# Mutations in a minibinder against a SnoaL-like protein

The target is a SnoaL-like domain-containing protein from Flavobacteriaceae.

Target sequence: MKSATDFVTAFNNFDWTTFRASFTDDATIFYPFWNQAGRMQGKSELKTIWLTIFPEFVDTKNTRKLKINPKDINIQLYPQTAIVTFHLGNGVERLSRRTLVMVKENENWKIAHLHASSVSENKK

Starting binder: GSSRYRFLKMFRYQDFLLEVYERDGQRYYRIIRLGLDKGNPDSAADAERAEYIPVPPGVDYEAVVREKYGVKPQ

A model of the two together, with the target as the first chain:
Amino acid sequence: MKSATDFVTAFNNFDWTTFRASFTDDATIFYPFWNQAGRMQGKSELKTIWLTIFPEFVDTKNTRKLKINPKDINIQLYPQTAIVTFHLGNGVERLSRRTLVMVKENENWKIAHLHASSVSENKK
Amino acid sequence: GSSRYRFLKMFRYQDFLLEVYERDGQRYYRIIRLGLDKGNPDSAADAERAEYIPVPPGVDYEAVVREKYGVKPQ
């Protein structure tokens, strides 16, 4: 719970140090904006690709903050693993879904896999 | 239809993500609005539906964005 909250807070504040530290070294991401490359793999690709999509994380002139507010949070907890699911958006125009597969490393929960997807009625 | 469009690169311009593709010697752009003005970067549907826009040689992404959206790149 707290680690997932820290991840969201870091994203909202474009806090790269905290955001990057939330992931395992070998983490993978499926994210809808980078359709052709498919899977981001490892912290090196995360840094290269994620910062291309969201350069605000390293833009010293950036004043923007996001308001990501996870809803309908569900946690499936196992001894060394957790699956955290939630959605974003208002549910009227768009339902965005997020899955975090988390692992416990040295008493710290980190994201091993992030999957982002959306469902929308509007095809245009 | 695998390999019809070969991904070349992507870059961020204002609140848009631009993806560059190549097919048969022709460049194509996909322009994806990120929705950052709404505080939530949730544009998966826009990304799935973005069209491949052919770009003649010598035309840069600024011209493509102006032509498609009437927006001046910064």

All structures and binding effects described here are computed, not measured.

## Round 1

E19D shortens a binder strand residue that grazes target Phe33, Trp34 and Asn35, while S43L enlarges a helix residue resting on Phe33. The variant is predicted to preserve affinity, and the starting design remains the incumbent. Leu43 additionally reaches target Tyr31 and Phe54, but binder Pro41 loses target Phe11, so gains and losses may cancel.

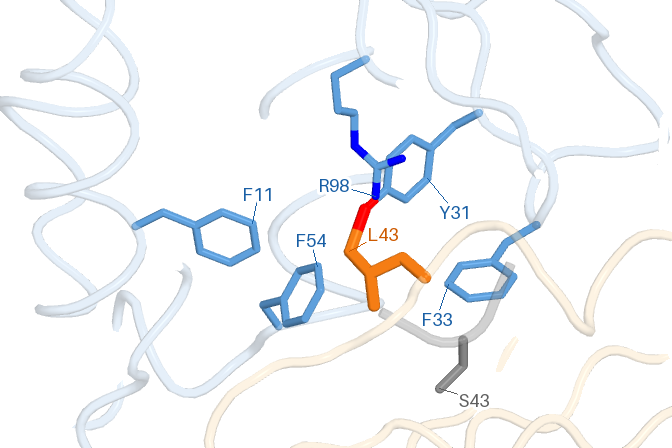
S43L near target Tyr31, Phe33 and Phe54, with the old binder overlaid on the new pose (old side chain gray, new orange, target blue). These views use one predicted model apiece and draw its polar contacts as dashes; the text counts only contacts that most of the models share.

## Round 2

P41F replaces a binder loop proline lying against target Phe11, Phe54, Leu66 and Ile68, and S43A trims the serine on Phe33. This binder is predicted to bind more strongly and becomes the incumbent. The pose shifts: Phe41 keeps those neighbors except Phe11 and forms a backbone hydrogen bond with target Lys67, while Ala43 adds target Tyr31. Both side chains plausibly suit this hydrophobic surface, though their contributions cannot be separated.

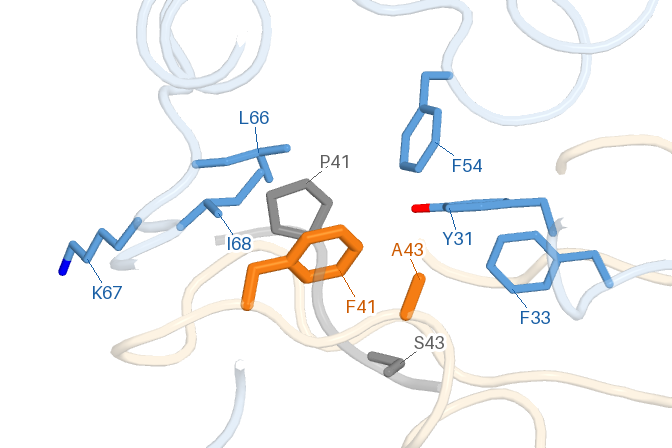
P41F and S43A near target Tyr31, Phe33, Phe54 and Ile68, with the old binder overlaid on the new pose.

## Round 3

M10F and R12W alter the binder's first strand. Met10 touches target Trp34, Thr52 and Ile53; Arg12 hydrogen-bonds to the Ile53 backbone and pairs with Glu56. Predicted binding is far worse than the incumbent's. No reliable pose emerges, perhaps because the rings fit poorly or because tryptophan cannot replace the salt bridge.

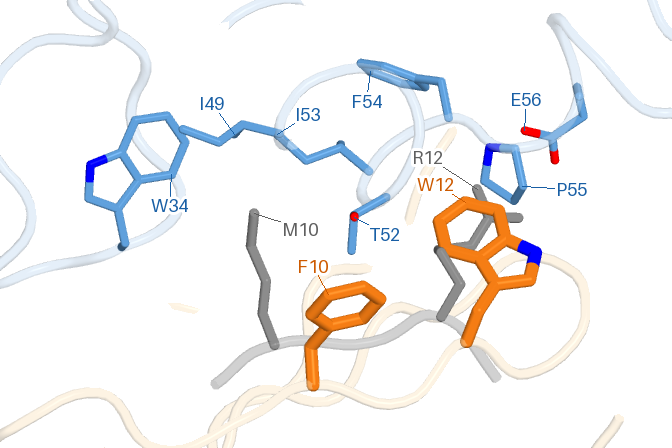
M10F and R12W near target Trp34, Ile53 and Glu56, with the variant overlaid on the earlier pose.

## Round 4

D37Y, F41Y and D42Y put tyrosines in the binder loop. Asp37 pairs with target Arg64, Phe41 sits in the hydrophobic patch, and Asp42 binds Ser96 and Arg98. The mutations appear to leave predicted affinity lower. Tyr37 and Tyr41 only brush the target and Tyr42 disengages, so lost charge pairing and lost packing could both contribute.

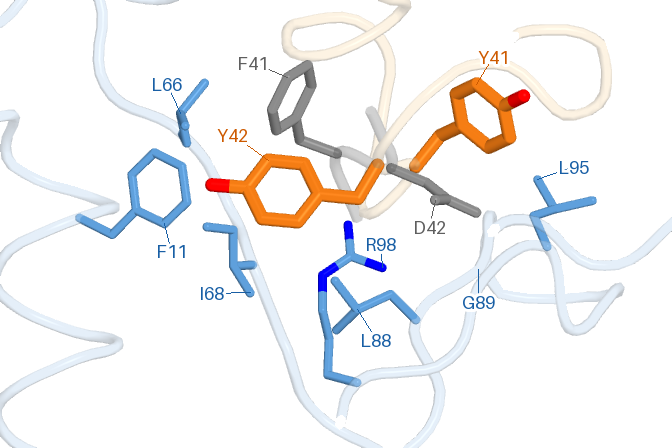
F41Y and D42Y near target Leu66, Ile68, Leu95 and Arg98.

## Round 5

L34H changes a binder loop leucine that leans on target Phe33. Swapped into the incumbent, it severely impairs predicted binding. His34 makes no lasting contact, binder Leu17 also leaves Phe33, and binder Arg12 loses its bond to target Ile53. A polar ring probably disrupts the hydrophobic cluster around Phe33.

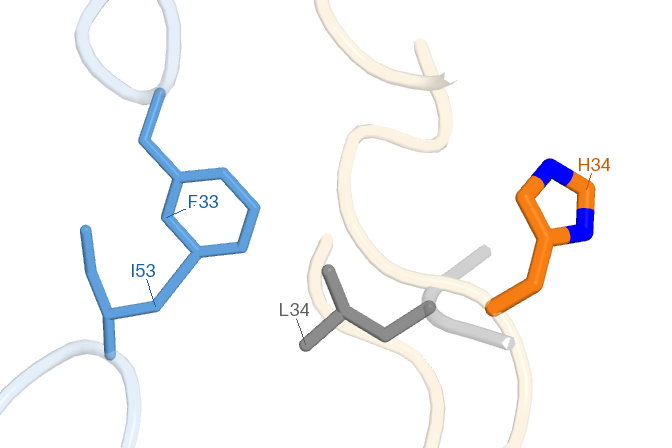
L34H near target Phe33 and Ile53.

## Round 6

Y29L replaces a tyrosine in the binder's third strand that has no persistent target contact. The variant is predicted to enhance affinity and becomes the incumbent. Leu29 does not engage the target either, and the contacts do not explain the gain.

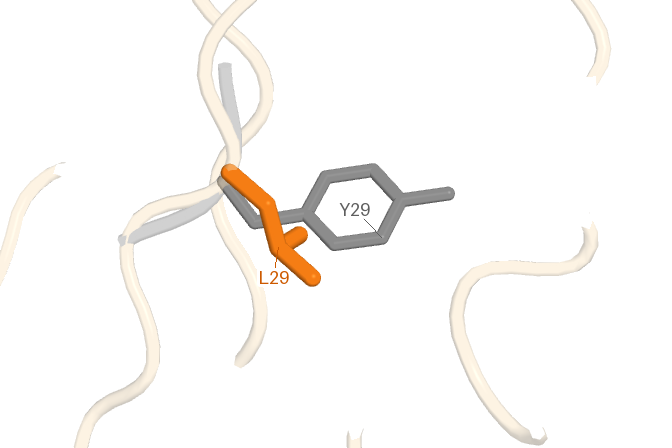
Y29L, with no target residue close enough to show.

## Round 7

N40S shortens a binder loop residue hydrogen-bonded to the backbone of target Lys67, Asn69 and Gly89. A43V and A47I enlarge helix alanines that touch target Phe33 and, respectively, Tyr31 and Pro32. This binder is expected to bind about as strongly as the incumbent, which stays. Ser40 gives up the bonds, and binder Leu17, Ile32 and Leu34 leave Phe33. New packing, including Val43 against target Phe54, may compensate.

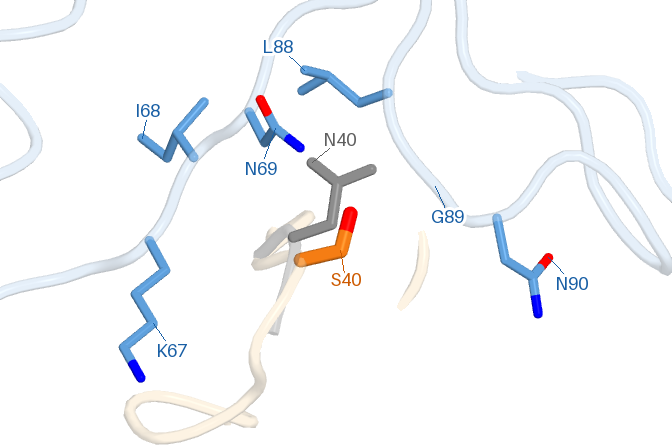
N40S near target Lys67, Asn69 and Gly89.

## Round 8

E19Q neutralizes a binder glutamate now bonded to the target Trp34 backbone, and N40D charges the loop asparagine beside target Asn69 and Gly89. Predicted binding is on par with the incumbent's, and neither is kept. Gln19 bonds to the target Phe33 backbone instead. Asp40 gains a salt bridge with target Lys71 but loses the bond to Gly89, apparently an even trade.

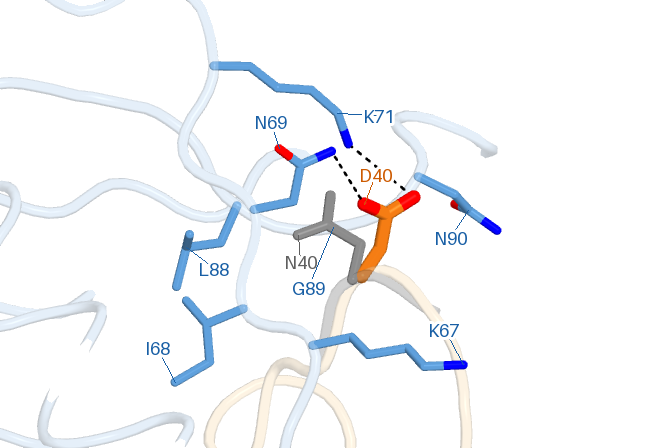
N40D near target Lys67, Asn69, Lys71 and Gly89.

## Round 9

N40D alone alters the same binder asparagine, with its bonds to target Lys67, Asn69 and Gly89. It seems to leave predicted affinity where it was and is not retained. The Lys71 salt bridge recurs, but may merely offset the lost bonding and the cost of stripping water from a charge.

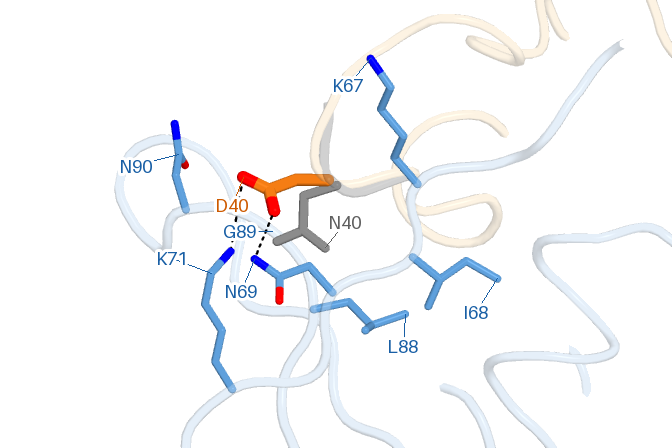
N40D alone, near target Asn69, Lys71 and Gly89.

## Round 10

Y21N shrinks a binder strand tyrosine lying against target Gln36, and R49Y removes a helix arginine paired with target Glu93, though close to Arg94. Introduced together, they impair predicted binding. Asn21 scarcely reaches Gln36 and Tyr49 holds no contact, so either the smaller surface or the missing salt bridge could be responsible.

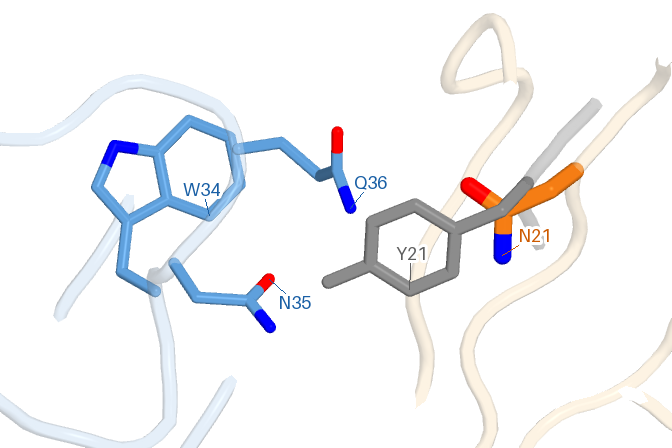
Y21N near target Trp34, Asn35 and Gln36.

## Round 11

R30A truncates a binder strand residue skimming target Pro32, and F41L replaces the loop ring that contacts target Phe54, Leu66 and Ile68. The variant is predicted to lower affinity. Leu41 gains target Phe11 and Arg98 but loses Leu66 and the Lys67 backbone bond. Leucine may seat the loop less well, although R30A could also contribute.

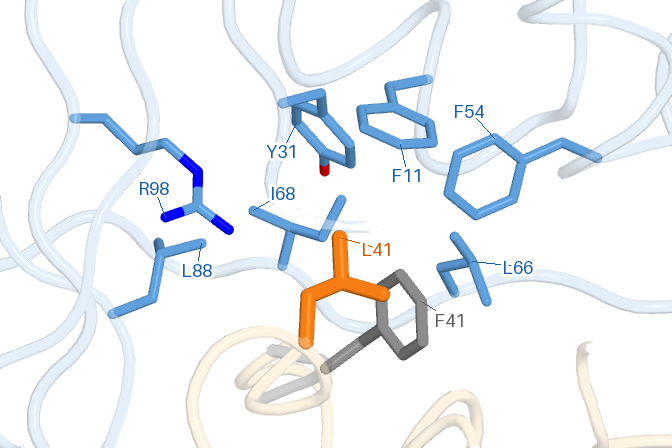
F41L near target Phe11, Phe54, Leu66 and Ile68.

## Round 12

F7A and E19Q change binder strand residues that respectively touch target Trp34 and bond to its backbone; V59A trims a loop residue without stable target contact. This binder is predicted to bind more strongly and becomes the incumbent. Ala7 meets target Asn35 and Gln36, while Gln19 only brushes Phe33 and Trp34. Less bulk might let the sheet settle closer, but no mutation can be credited individually.

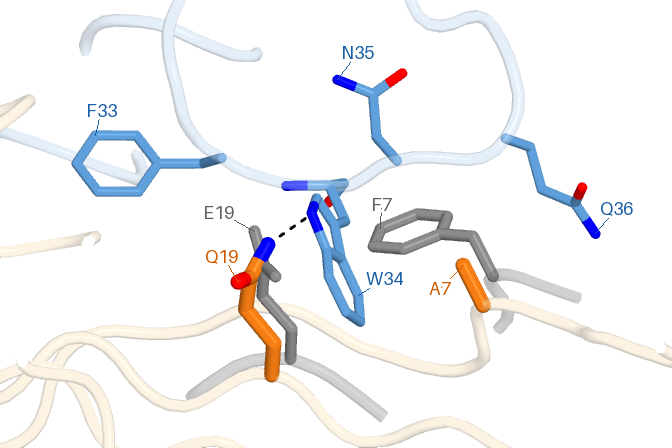
F7A and E19Q near target Phe33, Trp34, Asn35 and Gln36.

## Round 13

D15N neutralizes a binder loop aspartate paired with target Arg64, and E48D shortens a helix glutamate touching target Ser118. Computed binding is comparable to the incumbent's, and neither is adopted. Both new residues hydrogen-bond to the same partners, suggesting that these sites tolerate conservative polar substitutions.

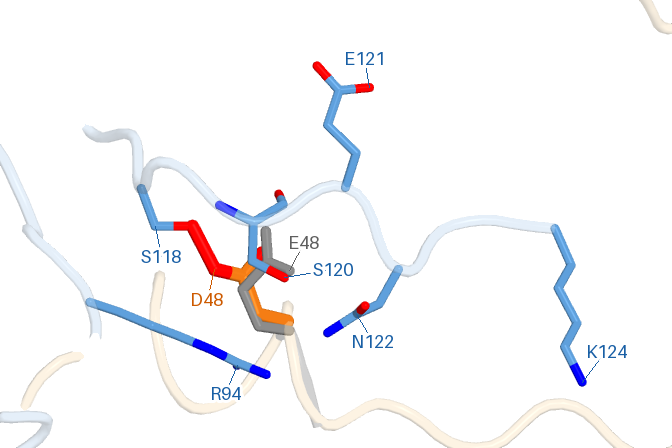
E48D near target Arg94, Ser118 and Ser120.

## Round 14

R12Q removes the binder strand charge paired with target Glu56. In the loop, K38R changes a residue grazing target Lys67, and F41E replaces the ring beside Phe54, Leu66 and Ile68. Together they leave predicted affinity far lower. The model finds no dependable binding mode. A carboxylate in the hydrophobic patch and the lost salt bridge are both plausible causes.

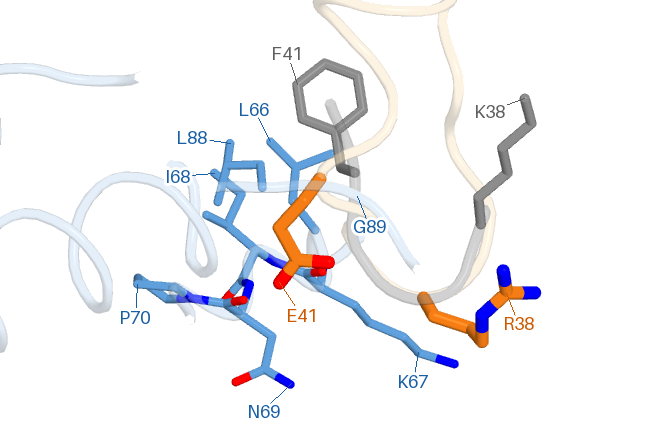
F41E and K38R near target Leu66, Lys67 and Ile68, with the variant overlaid on the earlier pose.

## Round 15

D37F replaces a binder loop partner of target Arg64. A44S and E48H alter helix residues touching target Ser118, with Ala44 also against Pro32 and Ser117. Placed in the incumbent, they weaken predicted binding. Phe37 gains nonpolar contacts, but target Arg64 loses its salt bridges to binder positions 15 and 37, and Ser44 and His48 sit loosely. The added packing apparently cannot cover these losses.

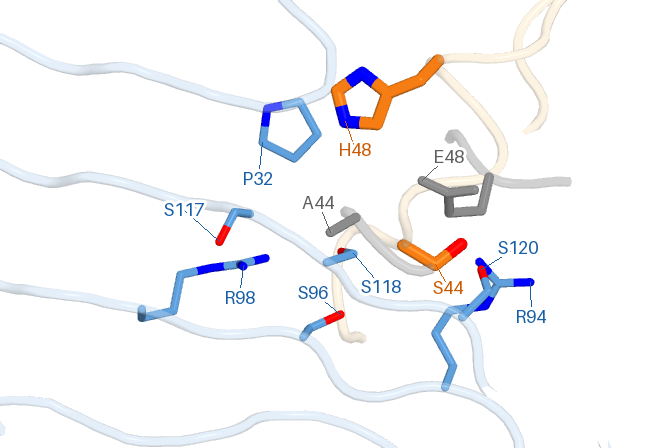
A44S and E48H near target Pro32, Ser117 and Ser118.

## Round 16

D42S changes the binder loop aspartate that touches target Leu88, hydrogen-bonds to Ser96 and pairs with Arg98. The variant is predicted to reduce affinity sharply. The pose shifts, Ser42 turns to target Arg94, and binder Asn40 and Phe41 lose hydrogen bonds to the target backbone. This single mutation suggests that the carboxylate anchors the whole loop.

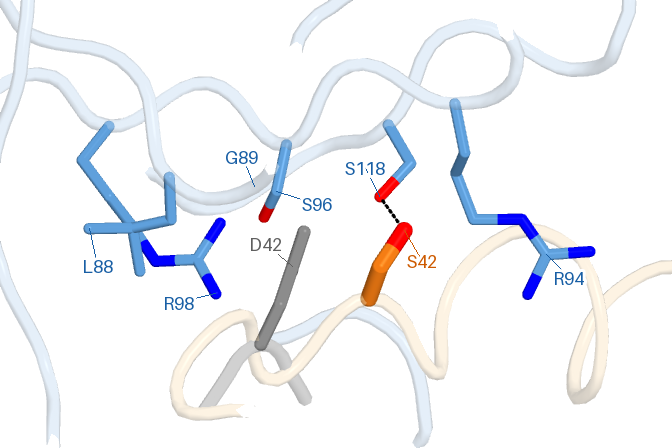
D42S near target Arg94, Ser96 and Arg98.

## Round 17

Q19L makes a binder strand residue skimming target Phe33 and Trp34 nonpolar, and E48H replaces the helix glutamate on target Ser118. This binder is expected to bind more weakly than the incumbent. Leu19 adds no firm packing, His48 disengages, and binder Ala44 and Ala47 lose contacts, suggesting a less well seated helix.

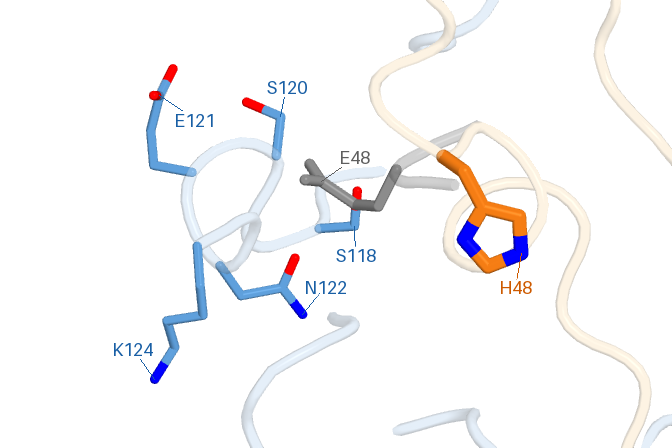
E48H near target Ser118, Ser120 and Glu121.

## Round 18

L36Q and F41M alter binder loop residues that both contact target Leu66, with Leu36 also against Arg64 and Phe41 against Phe54 and Ile68. Predicted binding is much worse than the incumbent's. Met41 stays in the patch without the Lys67 backbone bond, Gln36 detaches, and binder Asp37 loses its salt bridge. The loop probably depends on nonpolar support at position 36, the ring at 41, or both.

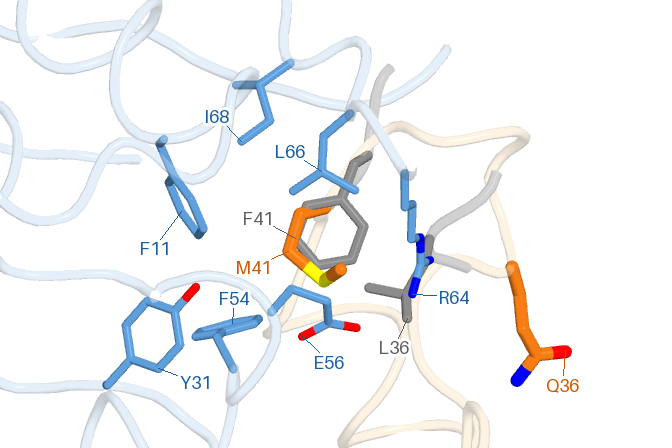
L36Q and F41M near target Phe54, Arg64, Leu66 and Ile68.

## Round 19

Q19V puts a branched side chain on the binder strand where glutamine lightly contacts target Phe33 and Trp34. It appears to leave predicted affinity lower. Val19 and binder Ala7 and Met10 all gain contact with Trp34, while binder Ala43 loses target Tyr31. The contacts offer no clear explanation, and additional packing does not guarantee a predicted gain.

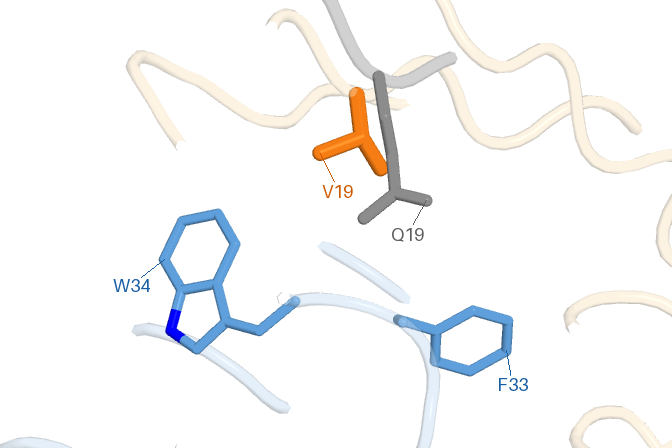
Q19V near target Phe33 and Trp34.

## What the predictions favor

The best design is the incumbent from round 12, carrying F7A, E19Q, Y29L, P41F, S43A and V59A. It is predicted to bind far better than the starting design, with a confidently modelled interface.

Final binder: GSSRYRALKMFRYQDFLLQVYERDGQRYLRIIRLGLDKGNFDAAADAERAEYIPVPPGADYEAVVREKYGVKPQ

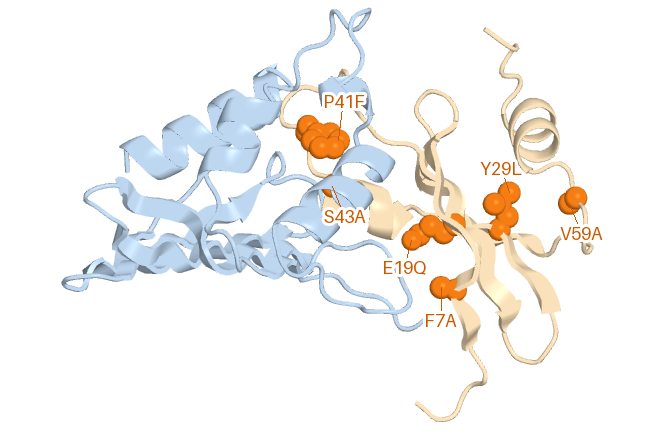
The final complex, with the target pale blue, the binder pale orange and side chains that differ from the start as orange spheres.

The predictions favor a binder loop with both charged and hydrophobic anchors. Binder Asp42, paired with target Ser96 and Arg98, has the clearest support. Binder Phe41 occupies the target's Phe54, Leu66 and Ile68 patch, with Leu36 alongside. Every replacement of Phe41 fares worse, though always in company with other mutations.

Around target Phe33, the models favor nonpolar side chains: binder Leu17 and Ile32, leucine rather than histidine at 34, and alanines at 43, 44 and 47 along the adjoining surface, with some room for larger residues at 43 and 47. Binder Met10 and Arg12 cover target Ile53, and complementary charges join Arg12 to target Glu56 and binder Asp15 and Asp37 to target Arg64. Conservative polar changes appear tolerated at binder positions 15, 40 and 48.

The predictions argue against removing the charge at binder position 42, placing a polar residue at 34 or putting valine at 19. Less directly, they disfavor replacing Arg12, a polar residue at 36 or 41, aromatics at 37 and histidine at 48.